Side-chain swaps in a minibinder against ArsC

The target is ArsC, a protein of the arsenate reductase family. The site is a patch of loops and short helical stretches, faced by a 63-residue minibinder with three helices. All structures and binding effects here are computed predictions, not laboratory measurements.

Target sequence: MENKSVLFLCTGNTARSQMAEAFLRKYAGKHLQAYSAGLEPGAINPYTERVMREIGIDLSDQHSKSVKEYLGKMSFTYLITVCAKAEANCPTIFPGIGERLSWAFDDPAAVEGSEEEKLFKFREVRDQIEKRIKLWIEEQCISQE

Starting binder: NLGKYSEEFVRILALQFVFFVERGEDFESVIERFRRQAKDPEDEKFLKRLVDYARRELEKRRQ

The two are predicted to dock like this:
């Protein structure tokens, strides 16, 4: 059975794609190799780290990085864009991927307000991403672990 | 910054074409496979730019 690979792509690789990488690795890491990248990489948002830690997931082994670090060096079975901006700025012709999917989630970092309001949005998007990944793994007939 | 159709994106994605050819795929077959993904004239222009860069890179590697 071949090991399939998944690249989660967003603009900054600071929140949504980092969460997605971690969830896929947690639930399907025996069957799928999880990666993430950004079109304009930054640094993992501290709120991302915090809300993932709240549910027992440590992001210390992950970092924000450019999609350029993978292109021309490997292929991916799936490319999954996790924000509308990344989907719009990603070329239609994209050598090195087998299947392209688009899962648009709100940008949790765009919320203005108190710390509590920002954390609420990060938790909301975190939970949406977890749910979507669990559903997708089931659709692929992959046992979750 | 990488934008859709940017020169930098063309250059690094062309290296993926080279990757396929170096693994033994026929270059023209790879072009046709990705032409089928094109949806509009901008995609066709993008593909042409990728192919041009891939040809140059393959020429350099034969040295």
């Amino acid at each position: 059975m071949e090991n399939k690979s998944v690249l989660f792509l967003c603009t900054g690789n600071t929140a949504r794609s980092q969460m997605a990488e971690a969830f896929l690795r947690k639930y399907a890491g025996k069957h799928l190799q999880a990666y993430s990248a950004g079109l304009e990489p930054g640094a993992i948002n501290p709120y991302t780290e915090r809300v993932m830690r709240e549910i027992g997931i440590d992001l210390s082994d992950q970092h924000s990085k450019s999609v350029k670090e993978y292109l021309g060096k490997m292929s991916f079975t799936y490319l999954i864009t996790v924000c509308a901006k990344a989907e719009a700025n990603c070329p239609t012709i994209f050598p090195g991927i087998g299947e392209r999917l688009s899962w648009a989630f709100d940008d949790p970092a765009a919320v203005e307000g108190s710390e509590e309001e920002k954390l609420f949005k990060f938790r909301e998007v975190r939970d949406q991403i977890e749910k979507r990944i669990k559903l997708w793994i089931e659709e692929q007939c992959i046992s979750q672990e | 910054n990488l934008g859709k159709y940017s020169e930098e994106f063309v250059r690094i994605l062309a290296l993926q074409f080279v990757f396929f050819v170096e693994r033994g795929e026929d270059f023209e077959s790879v072009i046709e496979r990705f032409r089928r993904q094109a949806k509009d004239p901008e995609d066709e222009k993008f593909l042409k730019r990728l192919v041009d860069y891939a040809r140059r890179e393959l020429e350099k590697r034969r040295q």

The site includes the target's L39, its stretch from V67 to S75, and another from A88 to I97. Each round makes one or two swaps in the template, meaning the best binder so far. Swap positions always refer to the binder.

Q: True or false: Q to V at position 37, in helix 2, weakens predicted binding.

A: False; it barely shifts, and the template keeps Q37. Glutamine lies against the target's I93 and hydrogen bonds to the backbone of F94, while valine touches T92 instead. That hydrogen bond appears dispensable.

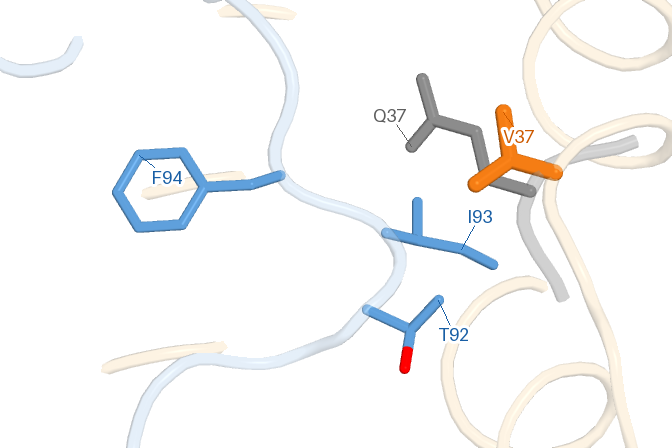
Q to V at position 37 beside target T92, I93 and F94, with the old side chain gray, the new one orange and target residues blue. The close-ups each come from a single predicted structure, whose polar contacts are dashed; the text follows the consensus of the predictions, so the two can differ.

Q: Does the variant with F to Y at position 9, in helix 1, bind less well than the template?

A: Yes, far less well in the prediction, so the swap is dropped. Phenylalanine nestles among the target's L39, P91 and F94. The tyrosine variant cannot be placed reliably, so there are no contacts to compare, though burying a hydroxyl in this greasy pocket could be costly.

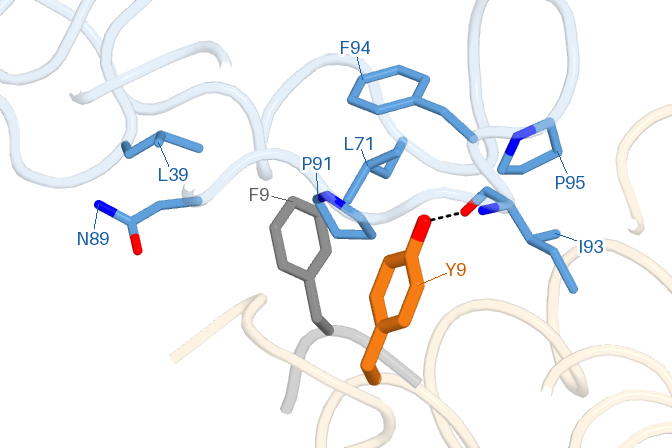
F to Y at position 9, with target residues including L39, P91 and F94.

Q: Does F to W at position 9 hurt or help binding?

A: It helps predicted binding, and W9 enters the template. Tryptophan keeps the contacts with target L39, P91 and F94, reaches V67, and hydrogen bonds to the backbone of N89. The larger ring probably fills the pocket more fully.

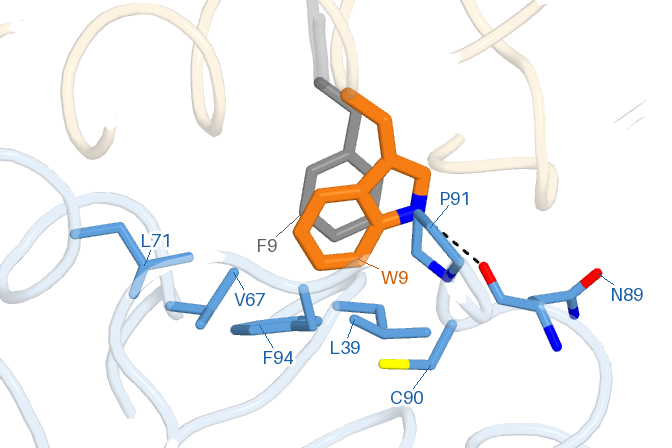
F to W at position 9, with target residues including L39, V67, N89 and P91.

Q: True or false: K to E at position 4, in the opening loop, plus F to R at position 19, in helix 1, makes a weaker binder.

A: True, predicted binding weakens, and neither swap stays. Glutamate keeps lysine's contacts with target N89 and P91, adding hydrogen bonds to T92 and, backbone to backbone, to N89. Arginine loses phenylalanine's contact with target G72 but hydrogen bonds to S75 and the K73 backbone. Extra hydrogen bonds guarantee nothing, and either swap could be responsible.

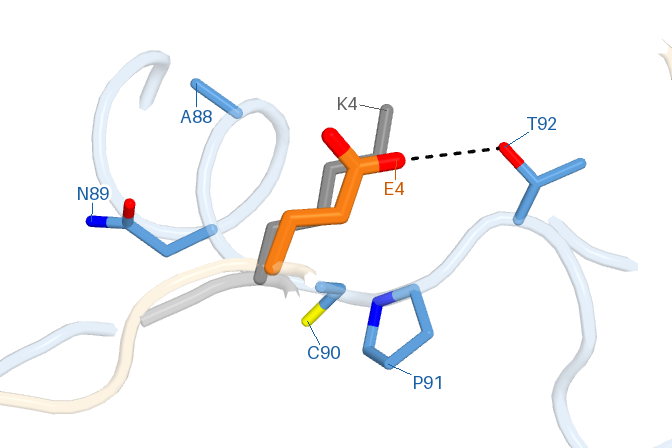
K to E at position 4, beside target A88 through T92.

Q: Does the variant with Q to I at position 16, in helix 1, bind less well?

A: Yes, modelled binding drops, so Q16 stays. Both side chains touch the target's L71 and P95, but only glutamine reaches G96 and hydrogen bonds to the backbones of G72 and M74. Its amide likely anchors this target loop, which a hydrocarbon cannot do in the same way.

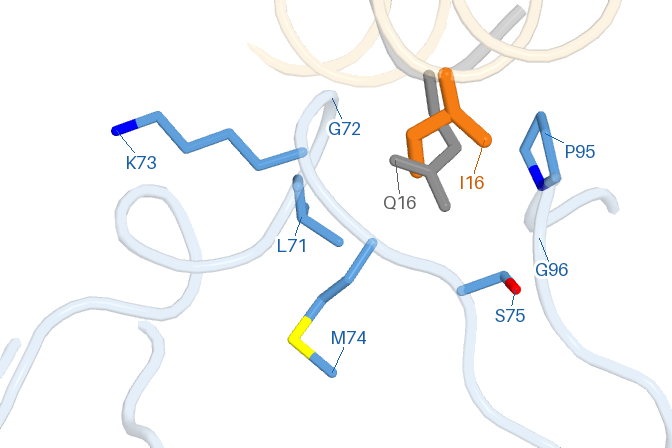
Q to I at position 16, with target residues including L71, G72, M74 and P95.

Q: Does K to P at position 4 hurt or help?

A: It hurts predicted binding and is set aside. Lysine rests against target N89 and P91, whereas proline keeps only N89. The short, rigid ring may lack the reach to cover both.

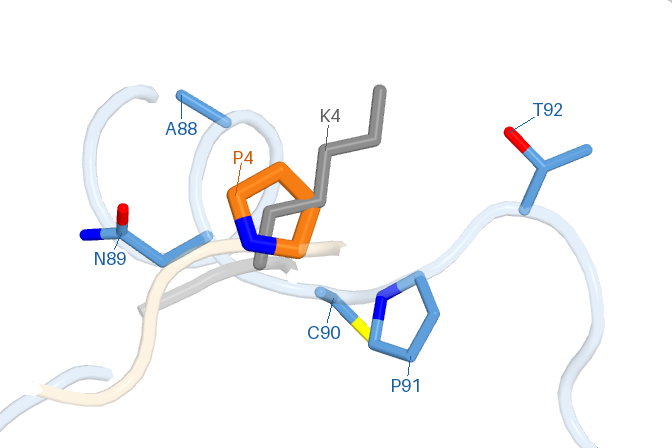
K to P at position 4, beside target A88 through T92.

Q: True or false: K to F at position 4 weakens binding.

A: True, by prediction, and K4 remains. Phenylalanine gives up target N89 and P91 without finding a lasting partner, and the binder's W9 loses its hydrogen bond to target N89. A bulky ring seems to unsettle this edge of the interface.

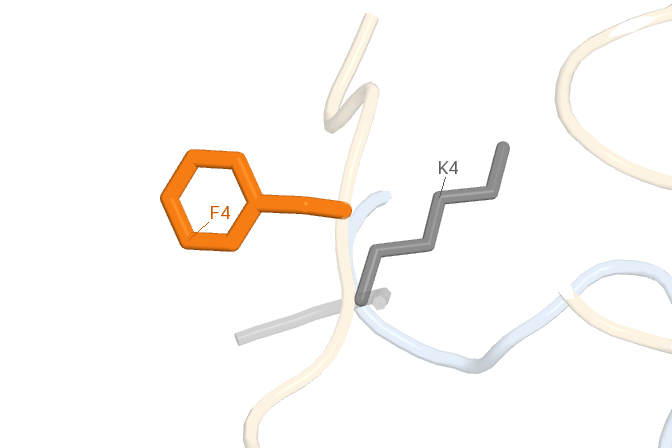
K to F at position 4, with the old binder laid onto the new pose and no target residue near enough to draw.

Q: With W to Q at position 9 and F to L at position 34, in helix 2, does the binder bind less well?

A: Yes, computed binding falls sharply, and both swaps are dropped. Of tryptophan's target partners, glutamine retains only P91. Leucine keeps phenylalanine's contact with target P95 and adds I93. The emptied pocket is the likelier cause, though this round cannot separate the swaps.

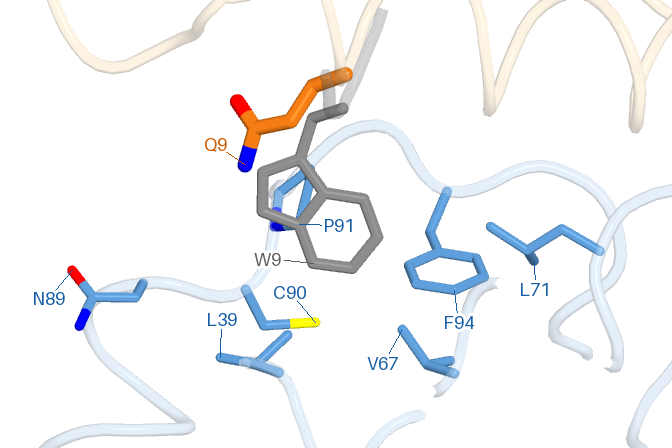
W to Q at position 9, with target residues including L39, V67, P91 and F94.

Q: Does F to L at position 20, in helix 1, hurt or help?

A: It helps in the prediction, and L20 joins the template. Leucine stays against target P95 and G96 while losing phenylalanine's contact with S75. A smaller side chain may sit more comfortably here, but the contacts alone do not explain the gain.

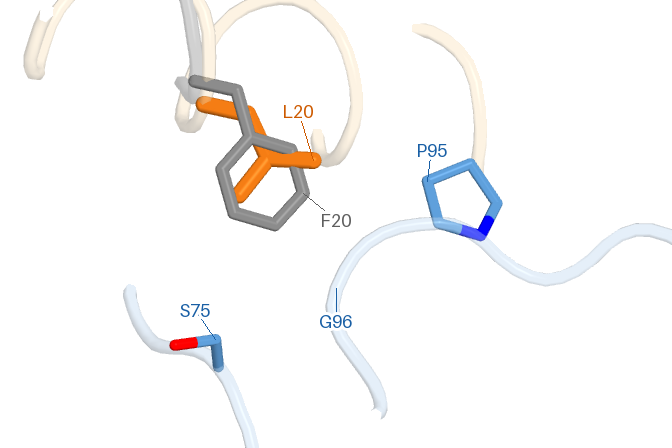
F to L at position 20, beside target S75, P95 and G96.

Q: True or false: F to A at position 34 makes a weaker binder.

A: False, it is predicted to be stronger, and A34 is carried forward. Phenylalanine leans on target I93 and P95, while alanine only grazes I93. Meanwhile, the binder's D43 and F46 both gain contact with I93, so removing the ring may let helix 3 settle against the target.

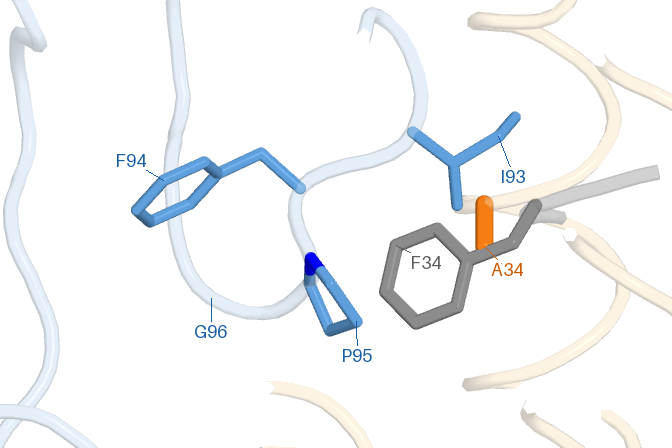
F to A at position 34, beside target I93 through G96.

Q: Does the variant with I to Y at position 12 and F to M at position 17, both in helix 1, bind less well?

A: No, it is modelled to bind better, and the template takes both. Tyrosine covers target K68 and L71, as isoleucine does, while methionine rests on target P95, which phenylalanine only brushes. The binder's W9 gains target L71 but loses C90 and its hydrogen bond to N89. Snugger packing is a plausible reason, though neither swap can be credited alone.

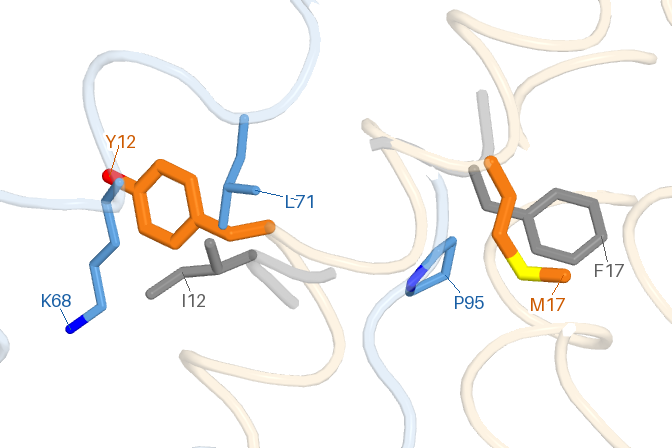
I to Y at position 12 and F to M at position 17, with target K68, L71 and P95.

Q: Does L to H at position 15, in helix 1, together with M to I at position 17 hurt or help?

A: Neither; predicted binding is about the same, and the template stands. Histidine, like leucine, hardly reaches target G72, and isoleucine takes over methionine's contact with P95. The interface seems to notice little difference.

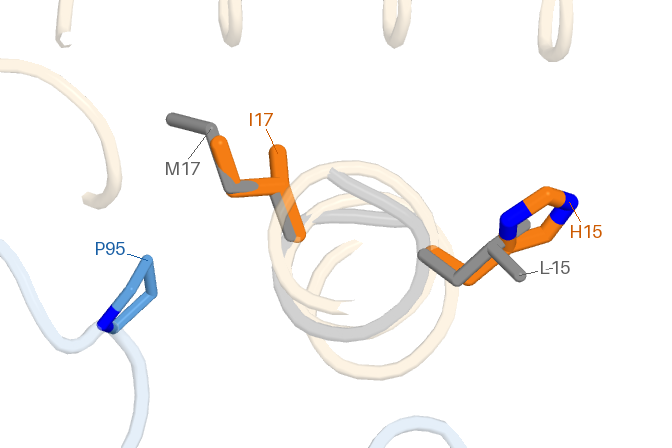
M to I at position 17 and L to H at position 15, with target P95.

Q: True or false: F to W at position 19 weakens binding.

A: False; computed binding hardly moves, and F19 stays. Both rings lie along target G72, K73 and M74. Tryptophan also reaches S75, apparently to little benefit.

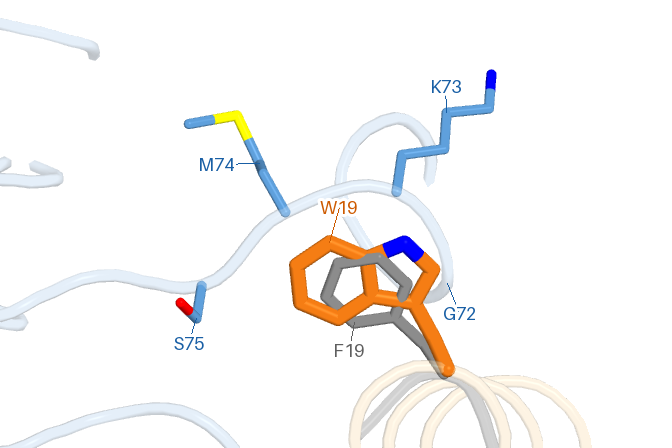
F to W at position 19, along target G72 through S75.

Q: With F to E at position 19 and D to F at position 43, in helix 3, does the binder bind less well?

A: Yes, much less well by prediction, so neither is kept. Position 19 loses target M74, and position 43 holds T92 but loses I93. The binder's L13 and K39 also part from target F94 and T92, respectively. Both swaps thin the packing, so both may contribute.

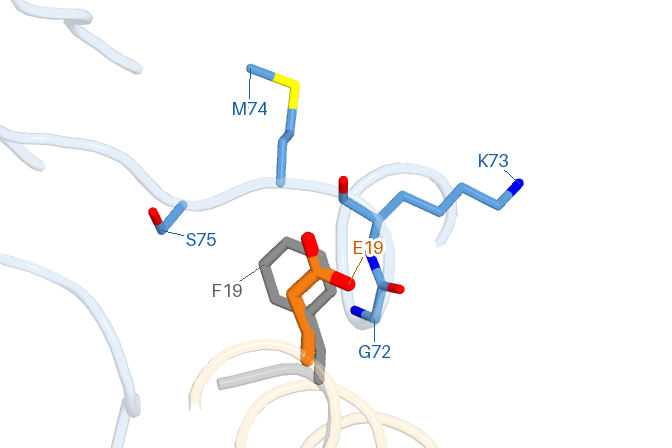
F to E at position 19, along target G72 through S75.

Q: Does L to P at position 13, in helix 1, hurt or help?

A: It hurts predicted binding badly, and L13 stays. Leucine meets target L71, P91, F94 and P95, while proline keeps only P95. Proline also lacks the backbone NH that a helix relies on, so it may distort the binder's main contact helix.

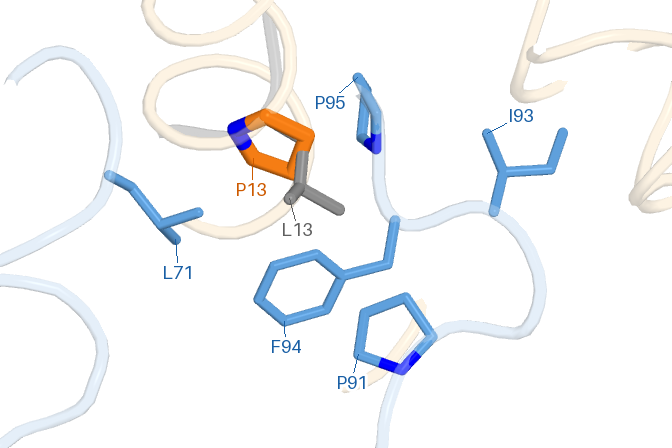
L to P at position 13, with target residues including L71, P91, F94 and P95.

Q: True or false: D to M at position 43 makes a weaker binder.

A: True, it is predicted to be weaker, and the swap is dropped. Methionine touches target T92 and I93 just as aspartate does, and the small shifts elsewhere offer no clear explanation. Aspartate's size or charge may matter.

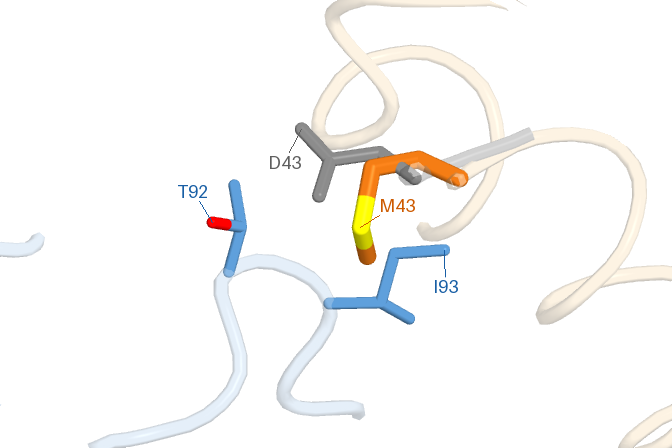
D to M at position 43, beside target T92 and I93.

Q: Does the variant with F to Y at position 19 bind less well than the template?

A: No, about as well in the prediction, and the template is unchanged. Tyrosine preserves the contacts with target G72, K73 and M74 and adds a hydrogen bond to the K73 backbone. That bond may merely replace one with water.

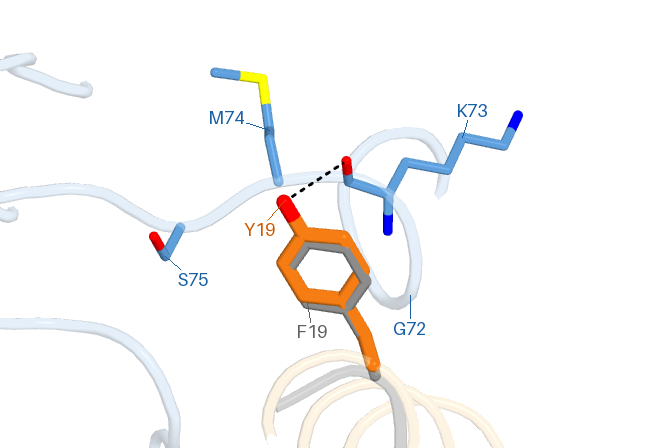
F to Y at position 19, along target G72 through S75.

Q: Does D to I at position 43 hurt or help?

A: It hurts modelled binding severely, so D43 stays. Isoleucine keeps target I93 but loses T92, and the binder's K39 and L13 lose target T92 and F94, respectively. Every variant with a hydrophobic residue here fares worse, suggesting that a small polar side chain suits this spot.

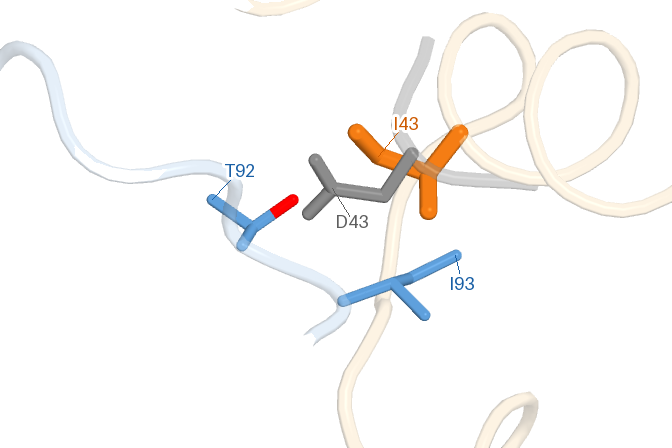
D to I at position 43, beside target T92 and I93.

The best design overall carries W9, Y12, M17, L20 and A34. It is predicted to bind far better than the start, with a confidently modelled interface.

Final binder: NLGKYSEEWVRYLALQMVFLVERGEDFESVIERARRQAKDPEDEKFLKRLVDYARRELEKRRQ

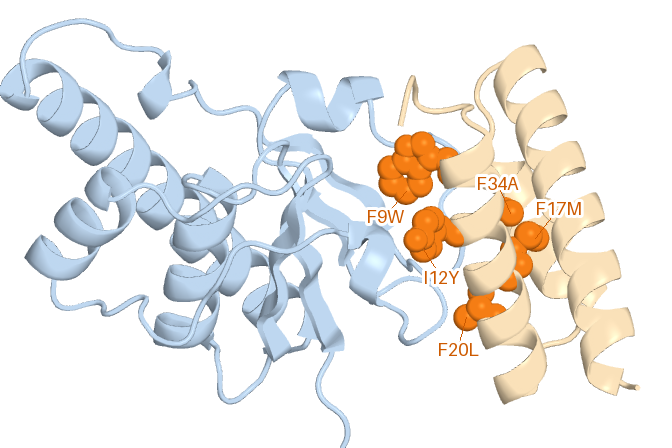
The final complex, with the target pale blue, the binder pale orange and side chains that differ from the start as orange spheres.

The predictions favor a binder whose first helix carries most of the interface. They prefer tryptophan at position 9, among target L39, V67, L71 and P91, with leucine at 13 alongside and glutamine at 16 bonding to the target's G72 and M74 backbones. Tyrosine at 12 and methionine at 17 do well as a pair, and phenylalanine, tyrosine and tryptophan serve about equally at 19.

Along the target's stretch from N89 to G96, the predictions favor lysine at binder position 4, leucine at 20, alanine at 34 and aspartate at 43. They argue against tyrosine and probably glutamine at 9, proline at 4 or 13, isoleucine at 16, phenylalanine at 4, 20 or 34, and hydrophobic side chains at 43.